The target is a DUF2808 domain-containing protein from Cyanobacteriota.

Target sequence: MAIAPAPAQAPTAGWKEVRGRGVSVQLPASFEGGDLEGEMPEVLQRLRLLGQDFEPTVRAIETNRSSFLLYAFDRRRGNTGALTNLNVGAAKVPSNLPLATVVDLNIKELPKPFRVVSRQMQGDNQTTILKLESTIEAFRLSQLQYFIRRGNTVYVLTYTTERSEFVAREPVFRQSAATFRSE

Starting minibinder sequence: MKKKEKLKKKLEKQFEEAEKKIKKYRKKNKNGGDGSDYDDLLLFLEIQRLNFYFQQYLFFLLEYF

Backbone model:
């Protein structure tokens, strides 16, 4: 029984609301982020303060800002130095296409290094949760993806961290995803 | 040339290829105009592919540079 909690109106202690374009999610207070279309300079400035090595990352975000409704990253880098982050995207889907089929198509098109670790459906097929893993040489990352259907729109929340950090972070990611709101 | 630098270029090329596909699909979809719903799905899938390559590129940069 994975029932979405009541709409989150006040953040959990030690958490904050992060607002994107037409969406919001709660995250621990150490995360920073927002709407890349409206708050781009402030978000990118905070990424640059993490160090010069993030300039290519800032450029990639700038180039693709219209593809994401929300981007957030944890300022506290974990024991691995990884930059744990969340992005939110959305797309219209044909009205008669089941969410399961959208997810099937997404899985079929995954890049080769990625594999699905688990797939879980919730809420009358309105939410699907994927755990993904990828390894290229020494780089090991894990993702928790929520595919959330709202009418003819599918929102995809993608939480990414280093694989060794995933067990500890997964409960936080799931709690965060349960606070997701679309407008 | 070093193996790490070759991998960096490979990841950059994959990321750039995904960006080109997204631009192509956006032009086809008239930048958010309502073409067919199926064209919107195709754009969505390419954006998801970009997201996967973006994360690989980000983690590569954190480990190497």
């Amino acid at each position: 029984m994975a029932i979405a909690p009541a709409p989150a109106q006040a953040p959990t202690a030690g958490w904050k609301e992060v607002r994107g374009r037409g969406v919001s999610v709660q995250l621990p207070a150490s995360f920073e982020g927002g709407d890349l279309e409206g708050e781009m300079p402030e978000v990118l400035q905070r990424l640059r303060l993490l160090g010069q090595d993030f300039e290519p990352t800032v450029r990639a975000i700038e180039t693709n800002r219209s593809s994401f409704l929300l981007y957030a990253f944890d300022r506290r880098r974990g024991n691995t130095g990884a930059l744990t982050n969340l992005n939110v995207g959305a797309a219209k889907v044909p009205s008669n296409l089941p969410l399961a089929t959208v997810v099937d198509l997404n899985i079929k098109e995954l890049p080769k290094p990625f594999r699905v670790v688990s797939r879980q459906m919730q809420g009358d097929n309105q939410t699907t949760i994927l755990k993904l893993e990828s390894t290229i040489e020494a780089f090991r990352l894990s993702q928790l993806q929520y595919f959330i259907r709202r009418g003819n729109t599918v929102y995809v929340l993608t939480y990414t961290t280093e694989r060794s950090e995933f067990v500890a972070r997964e409960p936080v990611f799931r709690q965060s995803a349960a606070t997701f709101r679309s407008e | 040339m070093k193996k790490k630098e070759k991998l960096k270029k490979k990841l950059e090329k994959q990321f750039e290829e995904a960006e080109k596909k997204i631009k192509k699909y956006r032009k086809k979809n008239k930048n958010g105009g309502d073409g067919s719903d199926y064209d919107d799905l195709l754009l969505f899938l390419e954006i998801q592919r970009l997201n996967f390559y973006f994360q690989q590129y980000l983690f590569f940069l954190l480990e190497y540079f």

All structures and effects described here come from computation, and none has been measured in an experiment.

## Position 58

What does L58I do in the binder's second helix?

It is predicted to be helpful and is carried forward. The starting design cannot be placed reliably on the target, whereas the variant settles with I58 against target T57. Isoleucine's branched shape may fit better, though there are no earlier contacts to compare.

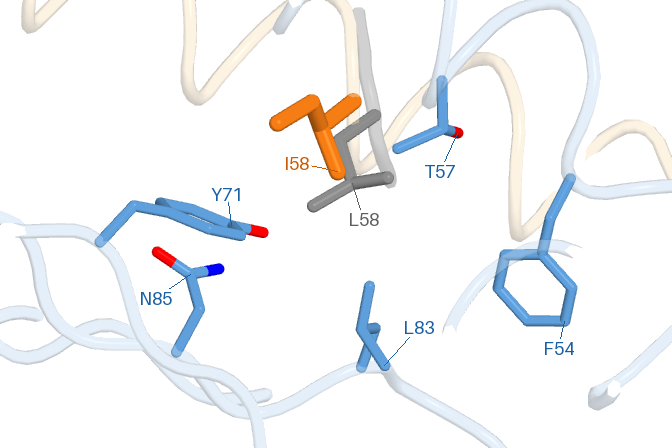
L58I near target T57, Y71 and L83, with the old side chain gray, the new one orange and target residues blue. Here and below, any dashes link polar atoms that lie close in one sampled model; the description keeps to bonds found in a majority of the models.

## Leucine at 52

How does F52L, in the same helix, compare with the best design so far?

The change is predicted to be harmless, but is not kept. F52 lies against target L110, P111, F114, L132 and Q145, while leucine reaches only P111 and F114. A new contact between binder L45 and target N106 may offset the loss.

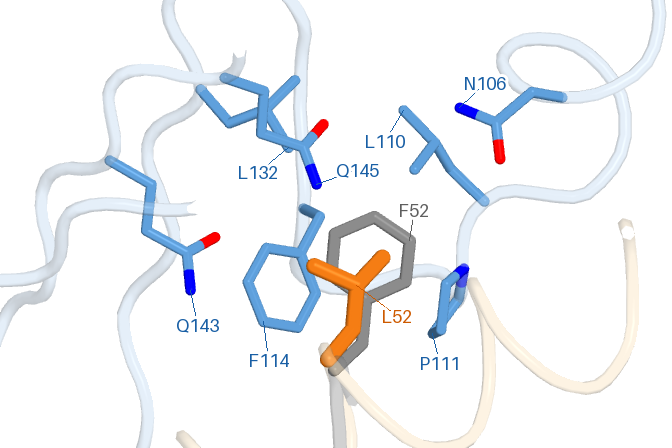
F52L among target L110, P111, F114, L132 and Q145.

## Glutamate at 40

What happens when D40E lengthens an acidic side chain early in the second helix?

Predicted binding stays about the same, and D40 remains. Either acid rests against target K92, so the extra length seems to add nothing.

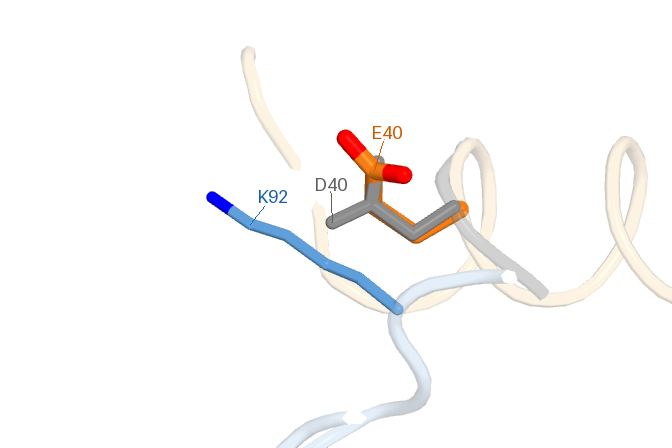
D40E beside target K92.

## Glutamine at 49

What comes of R49Q, midway along that helix?

It makes no real difference to the prediction and is set aside. Arginine only grazes target E109, while glutamine forms a hydrogen bond to that residue's backbone. The positive charge appears dispensable.

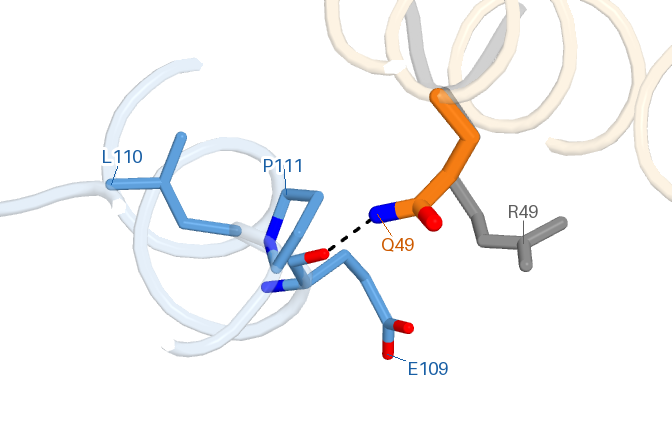
R49Q near target E109, L110 and P111.

## Position 64

How does the binder respond to Y64F at the end of the second helix?

Removing the hydroxyl is predicted to be harmless, and the best design so far stands. Both rings merely brush target F139, although binder L41 loses contact with target P94 elsewhere.

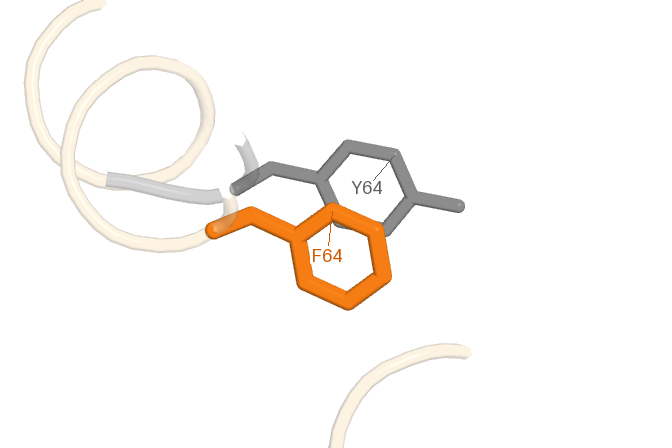
Y64F, with no target residue close enough to be drawn.

## Tyrosine at 52

What about adding a hydroxyl with F52Y?

This variant is predicted to bind more tightly and becomes the best design so far. Tyrosine keeps the ring's contacts and adds hydrogen bonds to target N106 and Q145. The pocket is largely nonpolar but includes these amides, so the gain plausibly comes from bonding with them, which neither phenylalanine nor leucine can do.

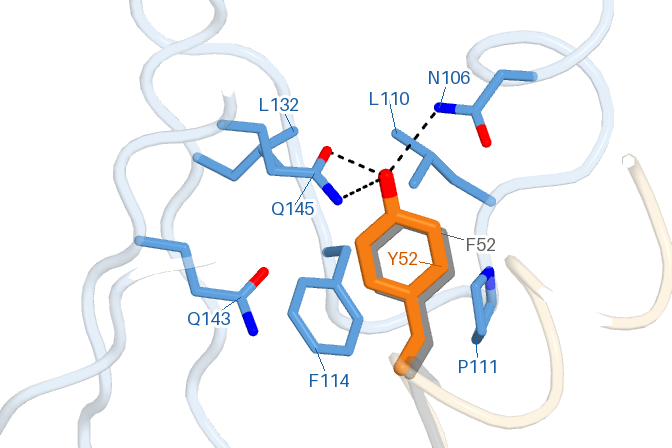
F52Y with target N106, P111, F114 and Q145.

## Positions 7, 47 and 48

What does L7W+I47V+Q48Y do across the two helices?

The combination is predicted to be very harmful and is dropped. Beforehand, first-helix L7 touches target I136, I47 skims target S67, A90 and A91, and Q48 sits against target N106 and V156. Afterward the binder has no dependable placement. A bulky new ring may crowd the interface, but no single change can be blamed.

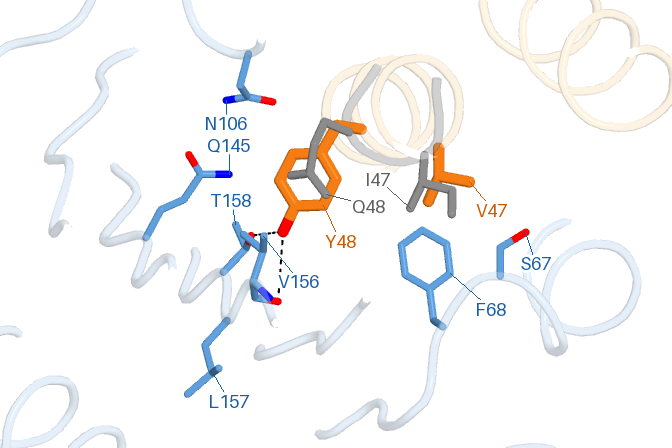
Q48Y and I47V near target S67, N106 and V156.

## Position 54

How does F54L in the binder's second helix fare?

Tighter binding is predicted, and the change is kept. Phenylalanine touches target A60, I61, F68 and Y71, while the smaller leucine sits against T57 and A60. Elsewhere, binder K8 gains a salt bridge to target D53, and binder E19 loses a hydrogen bond to target N64. Leucine may let the helices seat more comfortably, but the contacts alone do not explain the gain.

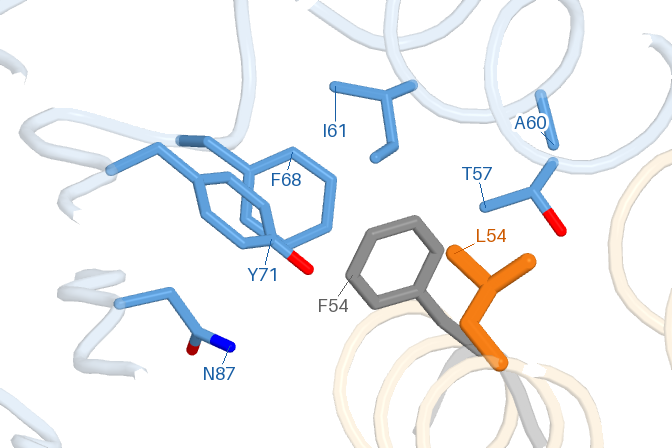
F54L among target T57, A60, I61, F68 and Y71.

## Glutamine at 40

What if D40Q removes the charge at this position?

The predicted effect is neutral, so aspartate stays. D40 now only skirts target A91 and K92, and glutamine just reaches K92. Despite the nearby lysine, the negative charge seems to contribute little.

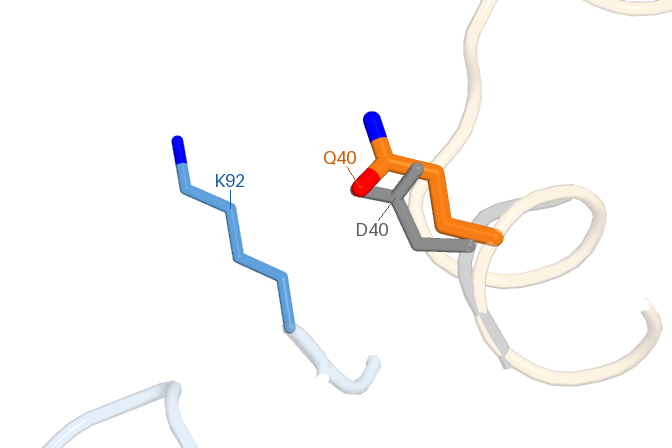
D40Q next to target K92.

## Position 37

What is the effect of D37I near the start of the second helix?

It is predicted to be harmless and is not adopted. Both residues lean on target P94. Isoleucine should suit a nonpolar proline ring, yet neither this nor a new contact between binder F59 and target A82 yields a clear benefit.

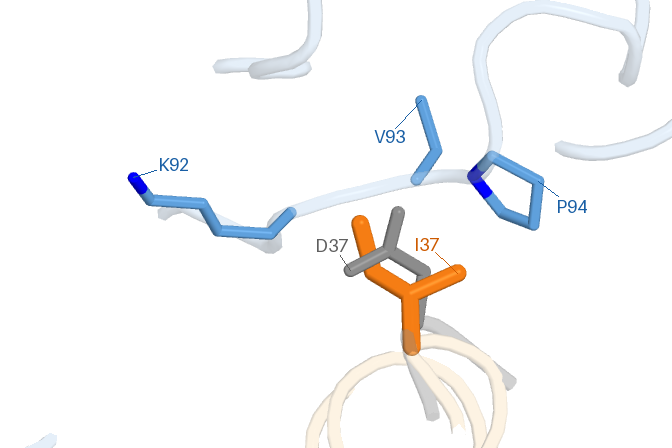
D37I beside target K92, V93 and P94.

## Position 65

What does F65S do at the binder's tail?

Predicted binding hardly moves, and F65 is retained. The ring only brushes target D53, and serine finds no lasting partner, so this end appears to add little to the interface.

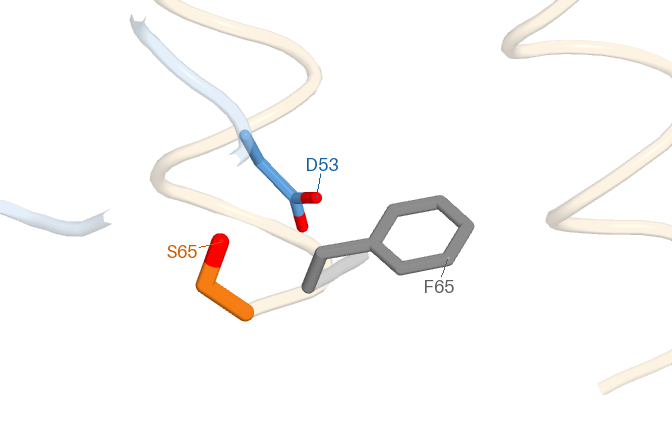
F65S near target D53.

## Position 59

What follows from F59N, late in the second helix?

The variant is predicted to bind more weakly and is discarded. F59 spreads across target F139, L141, T160, T161 and E162, whereas asparagine holds only L141. Binder K8, F15 and E19 also lose contacts. A small polar side chain probably cannot cover this broad, partly nonpolar patch.

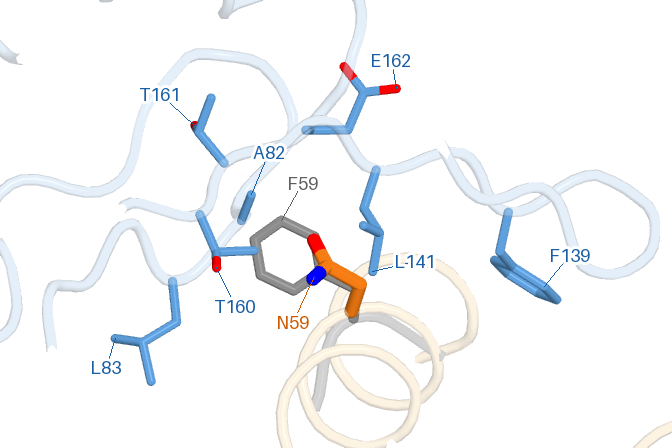
F59N with target F139, L141, T160, T161 and E162.

## Tyrosine at 49

How does R49Y compare?

Much weaker binding is predicted, so arginine stays. R49 rests against target E109, and tyrosine touches both E109 and P111. However, binder E19 loses its salt bridge to target R59, and binder E19 and L54 both leave target A60. Since glutamine is tolerated here, the likelier cause is a rigid ring shifting the binder, rather than the lost charge.

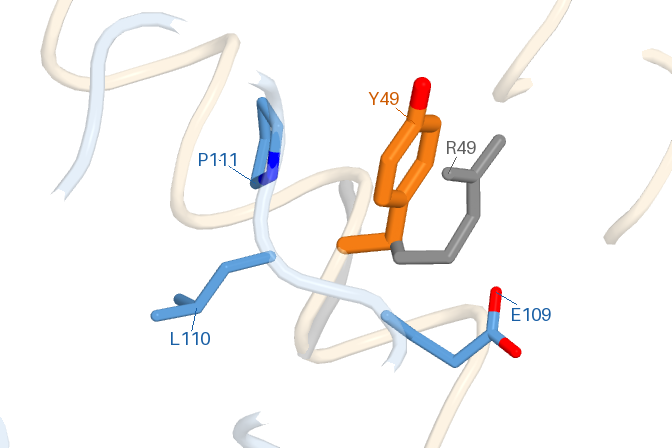
R49Y against target E109, L110 and P111.

## Positions 40, 62 and 65

What is the result of D40E+L62I+F65A, along the second helix and tail?

Together they are predicted to be harmless, and none is carried forward. E40 grazes target A91 and K92 as aspartate does. L62 meets target F54 and L83, while isoleucine keeps only F54, and A65 gives up the faint contact with target D53. Binder N51 gains a hydrogen bond to target Y71, so small losses and gains may cancel.

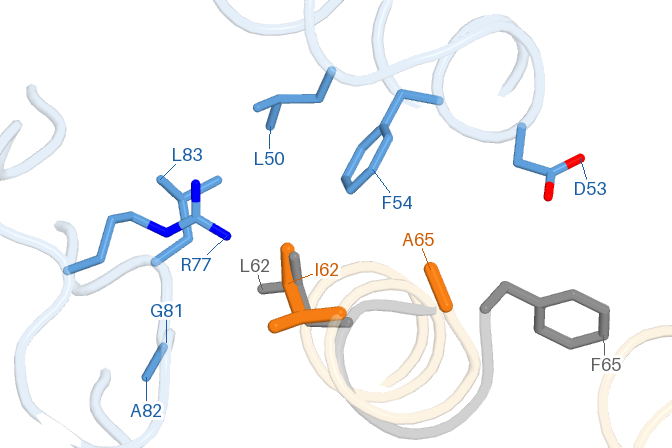
L62I and F65A near target D53, F54 and L83.

## Position 56

What happens with Q56F in the second helix?

It is predicted to be strongly harmful and is rejected. Q56 lies against target F114, I136 and F139 and forms a hydrogen bond to S134. Phenylalanine touches P113, F114, S134, I136 and L141 but cannot make that bond, and binder K8 loses its salt bridge to target D53. Despite the greasy surroundings, the site may need a slimmer or polar side chain.

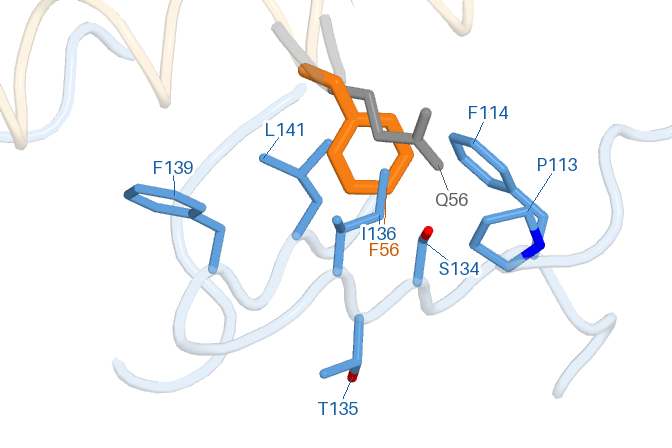
Q56F among target P113, F114, S134, I136 and F139.

## Positions 15, 19 and 62

What does F15W+E19L+L62A do, with two changes in the first helix and one in the second?

The set is predicted to be helpful and is kept. F15 touches target P56 and A60, while tryptophan extends over A60, T63 and N64. Leucine at 19 trades a salt bridge with target R59 and contact with A60 for a light touch on T63 and N64. Alanine at 62 leaves target F54 and L83 and just reaches G81. The broader ring may cover the target helix better, but these changes are not tested separately.

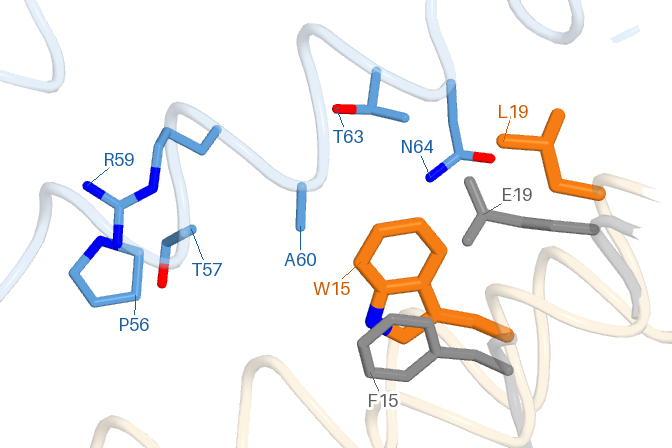
F15W and E19L along target P56, R59, A60, T63 and N64.

## The resulting design

This last variant is the best overall, carrying F15W+E19L+F52Y+F54L+L58I+L62A. It is predicted to bind far more tightly than the starting design, with a confidently modelled interface.

Final sequence: MKKKEKLKKKLEKQWEEALKKIKKYRKKNKNGGDGSDYDDLLLFLEIQRLNYYLQQYIFFLAEYF

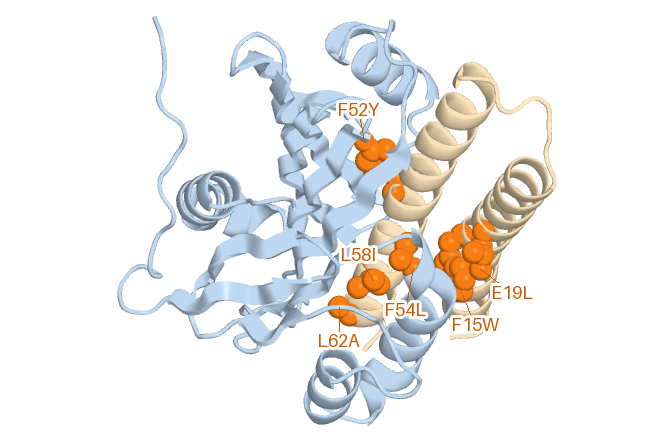
The final complex, with the target pale blue, the binder pale orange and side chains that differ from the start as orange spheres.

## What this target wants

The predictions favor a long binder helix that combines nonpolar packing with well-placed hydrogen bonds. They support tyrosine at binder position 52, bonding to target N106 and Q145, and a broad hydrophobe such as phenylalanine at 59, over target L141 and T160. Against the target's T57–I61 stretch they prefer medium-sized aliphatic residues: leucine at binder position 54 and isoleucine at 58. Glutamine is favored over phenylalanine at 56, beside target F114 and I136.

In the final model, binder L41, F44 and L45 cover a nonpolar area including target V93, L97, V102 and L105, while binder N51 and Q55 bond to target N87, T158, N85 and T160. None of these binder positions is varied here. Binder W15 adds contact from the first helix, though it is favored only together with L19 and A62.

Binder positions 37, 40, 64 and 65 tolerate the changes tried. The predictions argue against tyrosine at 49, phenylalanine at 56, asparagine at 59 and the L7W+I47V+Q48Y combination.